The target is the CinA C-terminal domain-containing protein from the canis group.

Target sequence: MMIKNEVLEKAKICVTGLIDNNLKVIITESCTAGLMSFVISCIPGASKVLSCSFVVYSNYAKSKILGINMDMIDKYGAVSPEVSLLMATCALKASEADISISITGFAGPSNNICEKVGLVYIGYAISELESEYKKCYFQNMNRYEIQMSSVDFALDFLLYKIRQLK

Starting binder sequence: DEDAIEGEPPDWQAVIVRDFVALISKDDDDPDNIYNVYVWRPDPDDQRLYSFRLTGEEVRKHKRKFIREARRENLN

Co-folded model of the target and the binder:
Amino acid sequence: MMIKNEVLEKAKICVTGLIDNNLKVIITESCTAGLMSFVISCIPGASKVLSCSFVVYSNYAKSKILGINMDMIDKYGAVSPEVSLLMATCALKASEADISISITGFAGPSNNICEKVGLVYIGYAISELESEYKKCYFQNMNRYEIQMSSVDFALDFLLYKIRQLK
Amino acid sequence: DEDAIEGEPPDWQAVIVRDFVALISKDDDDPDNIYNVYVWRPDPDDQRLYSFRLTGEEVRKHKRKFIREARRENLN
């Protein structure tokens, strides 16, 4: 499985931008299972900016590790705007990081014929008071393509946010 | 990837106020621009959930108001 040079180049720009701004990022992943953290780790200097990441693959893990209230997960579902925001915000609170990115979605395949395969939410938190999410649909893609497209989009989103911090 | 469809963000926010996490969620079924605000301590052994219904104007108020209201209800 090869990571596209384009994705690695985005990761390099993100790491450089974080170093230049003296910022640390925390990454919280569900459906991507550590893939974003891995891509970032490929870049020399990543240890200066990525001290921790969470893989919270189950609802129990989201609650137990991040402190997301289980009633909120039950109410909105794990793949939702609300839970993507909570994953990012709770991870930020639990860490030394300045920026938090989260990824939750349906990477498929699904035996339940879920129209939601390819639905991914990416959460962002920069401070105790500022959070944002993006909704993605990665249609006509297999599991790995959805996972990698999620990481690619999350890197674009992170880079955009780094540049806004000027 | 480039075949992805981006959705419109709704009026949701997750914030941290001291030792609390708050989720601010617009009530899509309410025409009066009402937000449901859920507040809890991020402690897996404490599942107490506090909820409030606020106008959009009230949401824009200081974070300390959300904490003060939660504490005044005695985390009741």
């Amino acid at each position: 499985m090869m990571i596209k040079n384009e994705v690695l180049e985005k990761a390099k720009i993100c790491v450089t931008g974080l170093i230049d701004n003296n910022l640390k990022v925390i990454i919280t992943e569900s459906c991507t299972a550590g893939l974003m953290s891995f891509v970032i780790s490929c870049i020399p200097g990543a240890s200066k900016v990525l001290s921790c990441s969470f893989v919270v693959y189950s609802n129990y893990a989201k609650s137990k590790i991040l402190g997301i209230n289980m009633d909120m997960i039950d109410k909105y579902g794990a793949v939702s705007p609300e839970v993507s925001l909570l994953m990012a915000t709770c991870a930020l609170k639990a860490s030394e990081a300045d920026i938090s990115i989260s990824i939750t979605g349906f990477a498929g395949p699904s035996n339940n014929i879920c129209e939601k395969v390819g639905l991914v939410y990416i959460g962002y938190a920069i401070s105790e008071l500022e959070s944002e999410y993006k909704k993605c649909y990665f249609q006509n893609m297999n599991r790995y393509e959805i996972q990698m497209s999620s990481v690619d989009f999350a890197l674009d989103f992170l880079l955009y946010k780094i540049r806004q911090l000027k | 990837d480039e075949d992805a469809i981006e959705g419109e963000p709704p009026d949701w926010q997750a914030v941290i106020v001291r030792d609390f996490v708050a989720l601010i969620s617009k009530d899509d079924d309410d025409p009066d621009n009402i937000y449901n605000v859920y507040v809890w301590r991020p402690d897996p052994d404490d599942q107490r959930l506090y909820s409030f219904r606020l106008t959009g104007e009230e949401v824009r108020k200081h974070k300390r108001k959300f904490i003060r209201e939660a504490r005044r209800e005695n985390l009741n």

All structures and outcomes here are computed predictions, and none has been tested at the bench.

What happens when the binder takes the replacement Y38R? The mutant underperforms the starting design in silico. Tyr38, on the binder's third strand, rests against the target's Met72, whereas with arginine the model cannot place the binder reliably. A charged, flexible side chain is probably a poor substitute for a ring beside methionine.

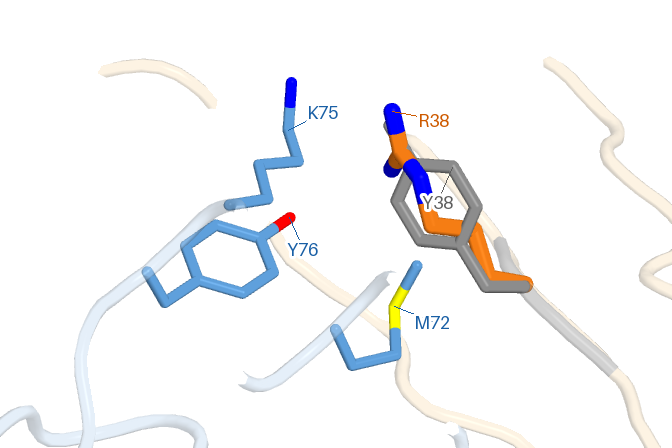
Y38R near target Met72, Lys75 and Tyr76, with the old side chain gray, the new one orange and target residues blue. Here and below, any dashes link polar atoms that lie close in one sampled model; some don't hold up in repeat predictions, and the text doesn't count them.

How does E2N/E6V/L23I/K63F fare? It is level with the start by the score and is not kept. Binder positions 2 and 6 have no lasting contact, and 63 only grazes target Leu129 either way. On the second strand, Ile23 keeps leucine's contacts with target Glu82 and Leu86 but gives up Tyr76, so a similar aliphatic shape seems tolerated.

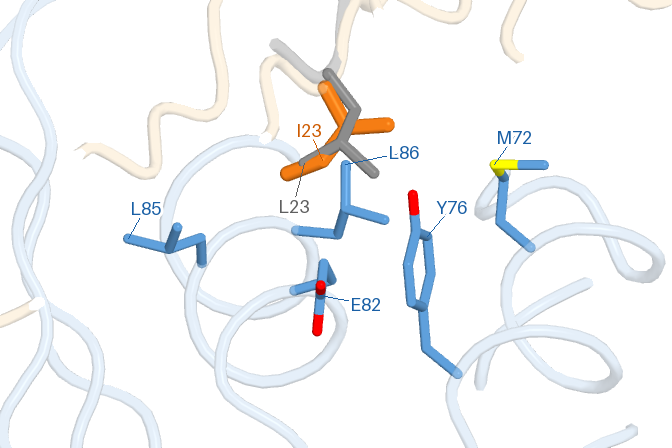
L23I with target Met72, Tyr76, Glu82, Leu85 and Leu86.

What does W12V do on the first strand? This mutant is far superior by the score and becomes the best design so far. Trp12 lies against target Pro81, Glu82 and Tyr133 and hydrogen-bonds to Glu82, while valine sits against Glu82 and Leu85. Elsewhere, binder Leu23 reaches target Met72, binder Trp40 reaches target Ile68, and binder Ser25 gains a hydrogen bond to target Glu82. The smaller side chain, which also suits a strand, may let the whole sheet settle closer.

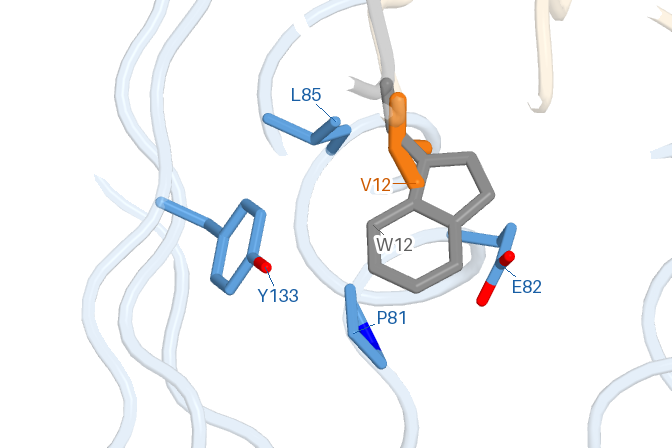
W12V with target Pro81, Glu82, Leu85 and Tyr133.

With Val12 in place, what comes of E2Q/S25V/P44Y? It outperforms the best design so far in silico, and all three replacements carry forward. Binder Ser25 hydrogen-bonds to target Tyr76 and Glu82, which valine only brushes. Binder Tyr44 loses proline's contact with target Lys64, position 2 stays free, and binder Gln47 gains a backbone hydrogen bond to target Asn69. The contact changes, mostly losses, do not explain the gain, though valine's preference for strands might contribute.

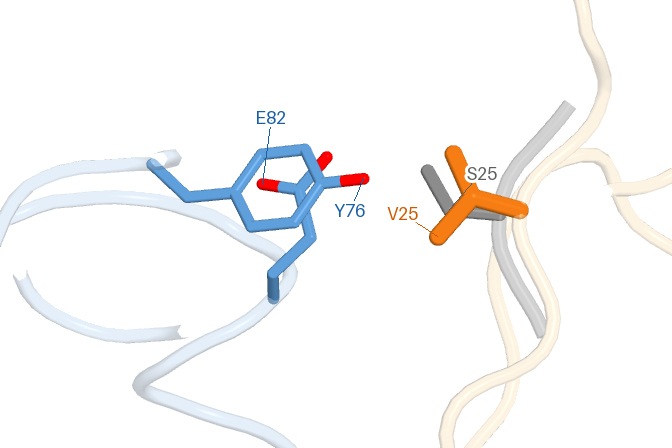
S25V with target Tyr76 and Glu82.

Where does V12L/D19N/Y38M/R64Q land? By the model, it is less likely to bind than the best design so far. Binder Leu12 reaches target Pro81 and Tyr133, as tryptophan does, and binder Leu23 comes away from target Met72, again suggesting a cost to bulk at 12. But binder Gln64 also loses arginine's contact with target Leu129, and Met38 meets target Met72 without a ring, so the cause may be shared.

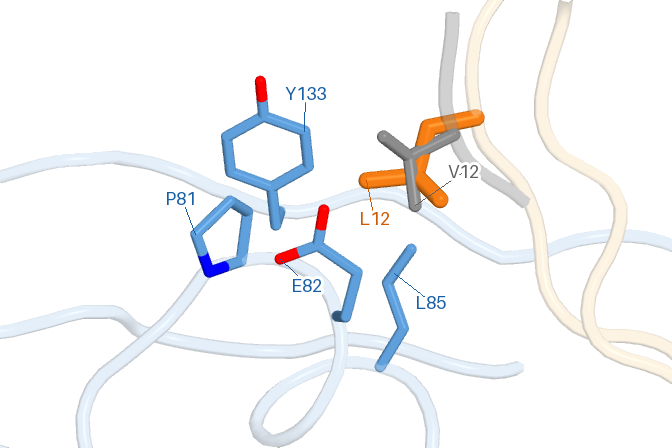
V12L with target Pro81, Glu82, Leu85 and Tyr133.

What would you expect of Q13N/A14L/I16Q/P42Q? It underperforms by a wide margin in silico. The binder's first strand loses its backbone hydrogen bonds from position 14 to target Ser131 and from 16 to target Glu128. Binder Leu14 now touches target Leu86, which binder Leu23 leaves, as though the larger residue props the sheet away. A new hydrogen bond from binder Gln42 to the backbone of target Leu66 does not make up the difference.

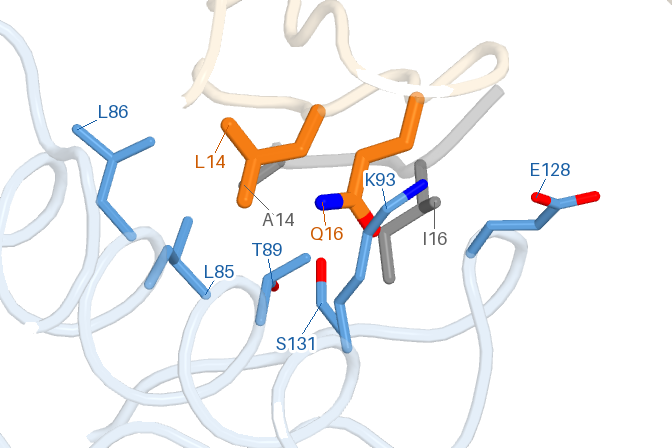
A14L/I16Q with target Leu85, Leu86, Thr89, Lys93, Glu128 and Ser131.

And Y35F/Y44P/L49E? The mutant is far inferior by the score. Binder Leu49, in a loop, covers target Met72, while glutamate puts a negative charge near target Asp71. Trading nonpolar packing for repulsion is the likeliest cause, since binder position 35 has no stable contact and Pro44 merely skims target Lys64.

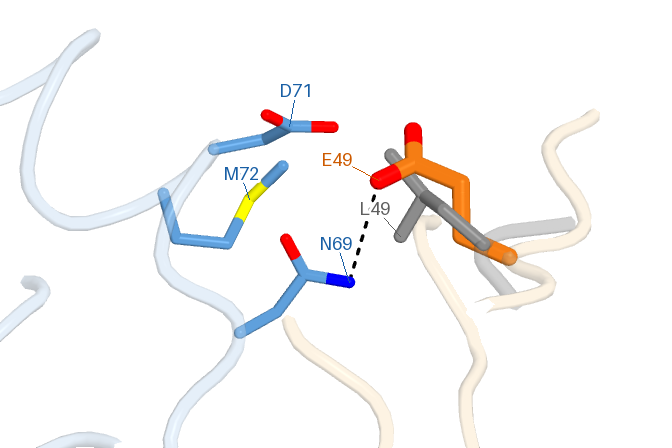
L49E with target Asn69, Asp71 and Met72.

How does the model treat Q13M/R18M/D19K/V21L? It finds this mutant much less likely to bind. Binder Val21, on the second strand, fits against target Cys90; leucine spreads onto Leu86 and Thr89 as well, and the binder shifts. Crowding may be responsible, although D19K also brings a positive charge to the edge of target Lys93.

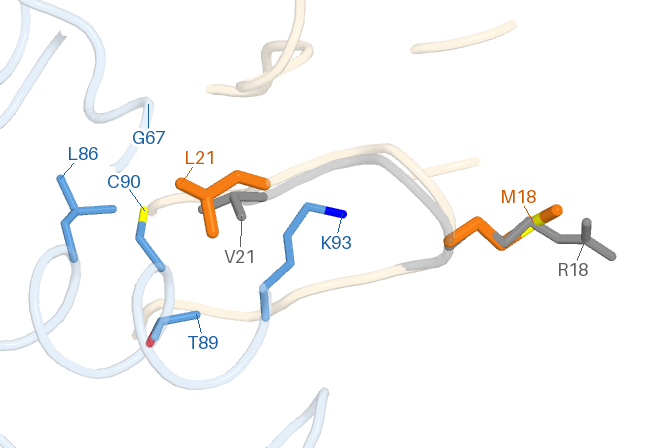
V21L/R18M with target Gly67, Leu86, Thr89, Cys90 and Lys93.

What about V12N/V15T/P42L? It underperforms heavily in silico. Binder Asn12 makes only glancing contact with target Glu82 and Leu85, where valine packs, so modest size alone appears insufficient. Binder Leu42 loses proline's contact with target Lys93, and binder Val21 leaves target Cys90. Thr15 adds a hydrogen bond to the backbone of target Glu128, without rescuing the combination.

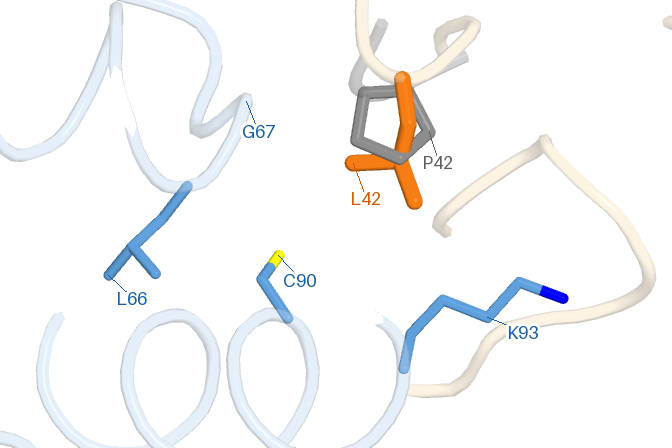
P42L with target Leu66, Gly67, Cys90 and Lys93.

What follows from I16Q/L23R/K63G? By the score, the result is far inferior. Binder Ile16 normally lies on target Thr89, Lys93 and Glu128, and binder Leu23 on target Met72, Tyr76, Glu82 and Leu86. The mutant docks differently, with Arg23 forming salt bridges to target Asp152 and Asp156, and Gln16 pairing backbones with target Gln139. Making two central nonpolar residues polar plausibly removes what holds the original arrangement.

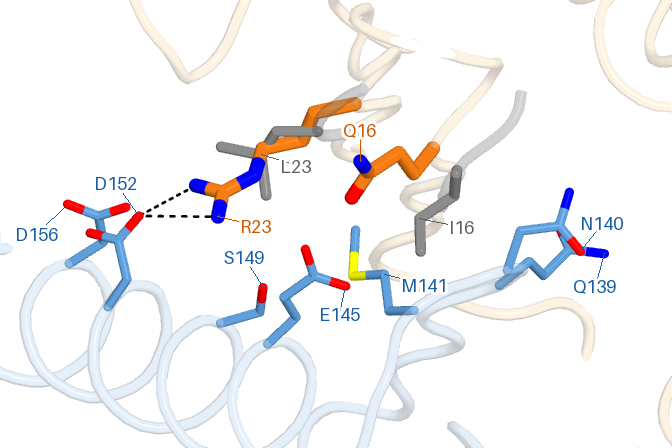
L23R/I16Q, with the earlier binder overlaid on the mutant, near target Gln139, Asn140, Asp152 and Asp156.

What is the effect of D28F? The mutant ties with the best design so far in silico and is set aside. Neither aspartate nor phenylalanine in this binder loop keeps in contact with the target, which probably explains why so different a side chain matters so little.

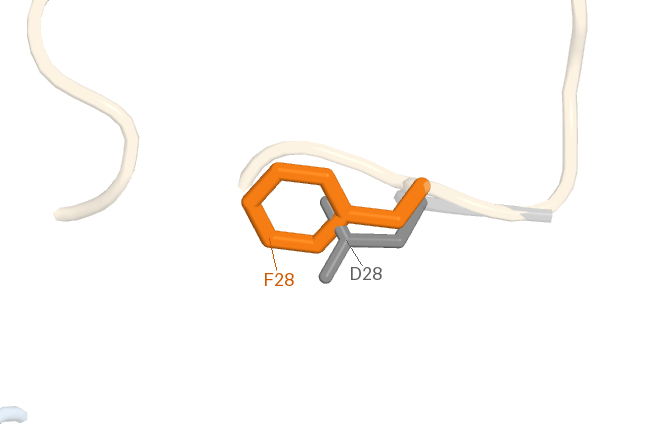
D28F, with no target residue near enough to draw.

How does I16L/L23Y/Y44T/L49I compare? It is much less likely to bind, by the model, which finds no dependable placement for it. There are thus no new contacts to interpret. Tyrosine may be too large for binder Leu23's place beside target Leu86, but altered branching at binder positions 16 and 49 could also disturb the fit.

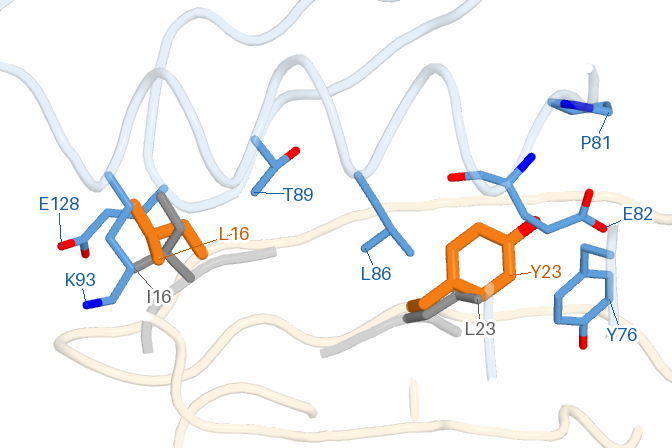
L23Y/I16L, overlaid on the earlier design's pose, near target Tyr76, Glu82, Leu86, Thr89, Lys93 and Glu128.

What do you make of A14L/V15I/Y38W/Y44A? In silico, it underperforms greatly. Binder Trp38 keeps target Met72 and adds Lys75, and binder Ile15 stays on target Leu129. Yet Leu14 again reaches target Leu86 while binder Leu23 loses it, and binder Val21 parts from target Cys90. Seeing this pattern in both A14L mutants suggests that position 14 has little room, although neither isolates the replacement.

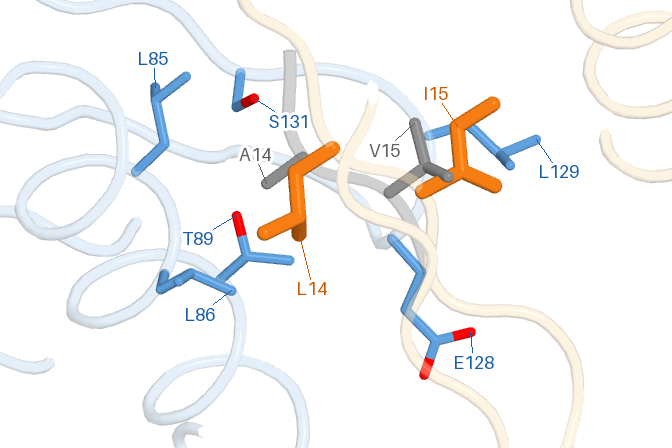
A14L/V15I with target Leu85, Leu86, Thr89, Glu128, Leu129 and Ser131.

Where would you place Q13L/I16Q/L23M/P42L? It is far inferior by the score. Binder Gln16 keeps the backbone pairing with target Glu128 but no longer packs against it or Thr89. Binder Met23 loses target Tyr76, and binder Leu42 exchanges target Lys93 for Cys90. Backbone pairing seems insufficient without well-fitted side chains around it.

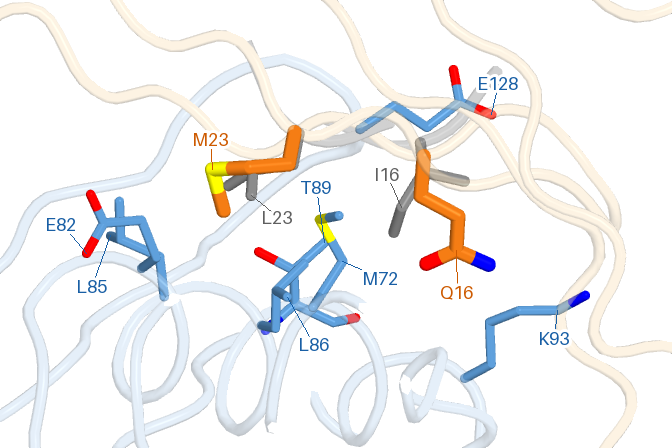
L23M/I16Q with target Met72, Glu82, Leu86, Thr89, Lys93 and Glu128.

What happens with D19W/V25H/W40S? Binding becomes far less likely, by the model, and no trustworthy pose emerges. Binder Trp40, on the third strand, hydrogen-bonds to the backbone of target Gly67 and spans Ile68, Asn69, Met72 and Leu86. Serine cannot fill that space, making it the main suspect, since binder positions 19 and 25 have only marginal contacts to lose.

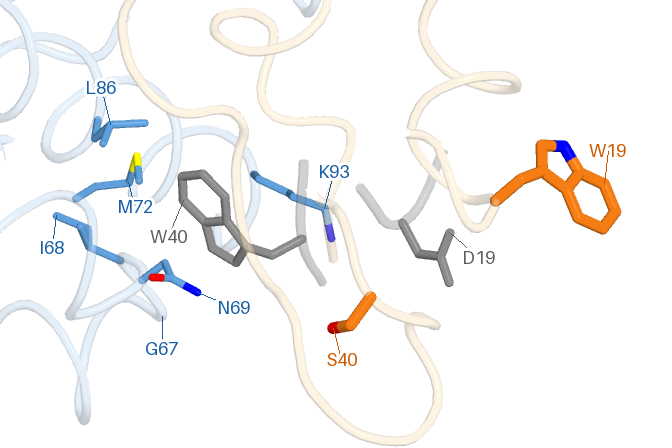
W40S/D19W, overlaid on the earlier design's pose, near target Gly67, Ile68, Asn69, Met72, Leu86 and Lys93.

How does Q2E/R18G/Y44P/R71I turn out? It outperforms the best design so far in silico, and its replacements are kept. Binder Pro44 rests on target Lys64, binder Leu49 adds target Asn69, and Arg64 in the binder's helix hydrogen-bonds to the backbone of target Glu128. Losses include binder Ile16's backbone pairing with Glu128 and binder Val15's contact with target Leu129. Binder Gly18 remains peripheral, and positions 2 and 71 have no persistent contact. No single replacement can take the credit.

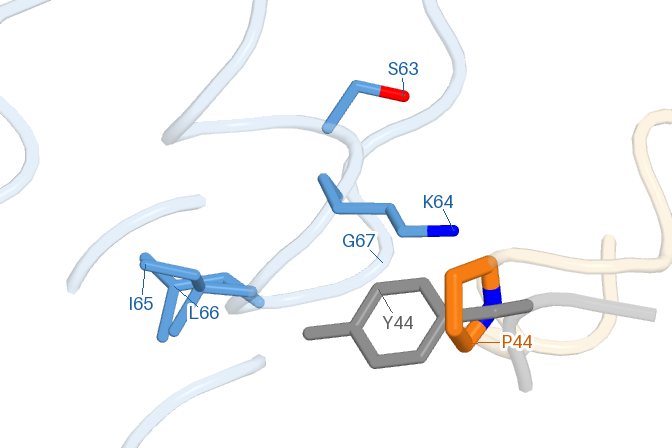
Y44P with target Ser63, Lys64, Ile65, Leu66 and Gly67.

This mutant is the best overall, far superior to the start by the score, and differs from it by W12V/R18G/S25V/R71I.

Its sequence: DEDAIEGEPPDVQAVIVGDFVALIVKDDDDPDNIYNVYVWRPDPDDQRLYSFRLTGEEVRKHKRKFIREAIRENLN

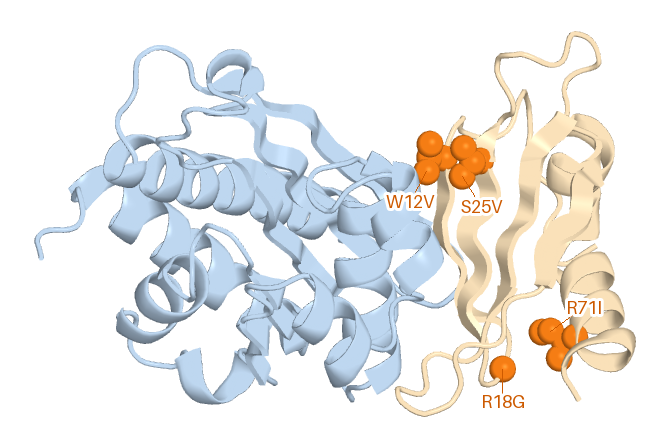
The final complex, with the target pale blue, the binder pale orange and side chains that differ from the start as orange spheres.

So what does this target want from a binder? The predictions favor a closely fitted, mostly nonpolar sheet face. On the first strand, that means a compact valine at 12 against target Glu82 and Leu85, the only gain traced to a single replacement, then a small alanine at 14 against target Leu85 and Thr89, and isoleucine at 16 against target Thr89, Lys93 and Glu128. On the second, they favor valine at 21 against target Cys90 and leucine or isoleucine at 23 against target Leu86. The third supplies the rings, Tyr38 on target Met72 and Trp40 reaching from the target's Gly67 backbone to its Leu86. In the loops, the favored design sets Pro42 against target Gly67 and Lys93, and Leu49 against target Met72.

The predictions disfavor extra bulk at binder positions 12, 14 and 21, polar residues at 12, 16 and 23, arginine at 38, a small residue at 40, and negative charge near target Asp71, though most of these lessons are inferred from combined replacements. Here, a side chain that touches more of the target often seems to cost its neighbors their fit.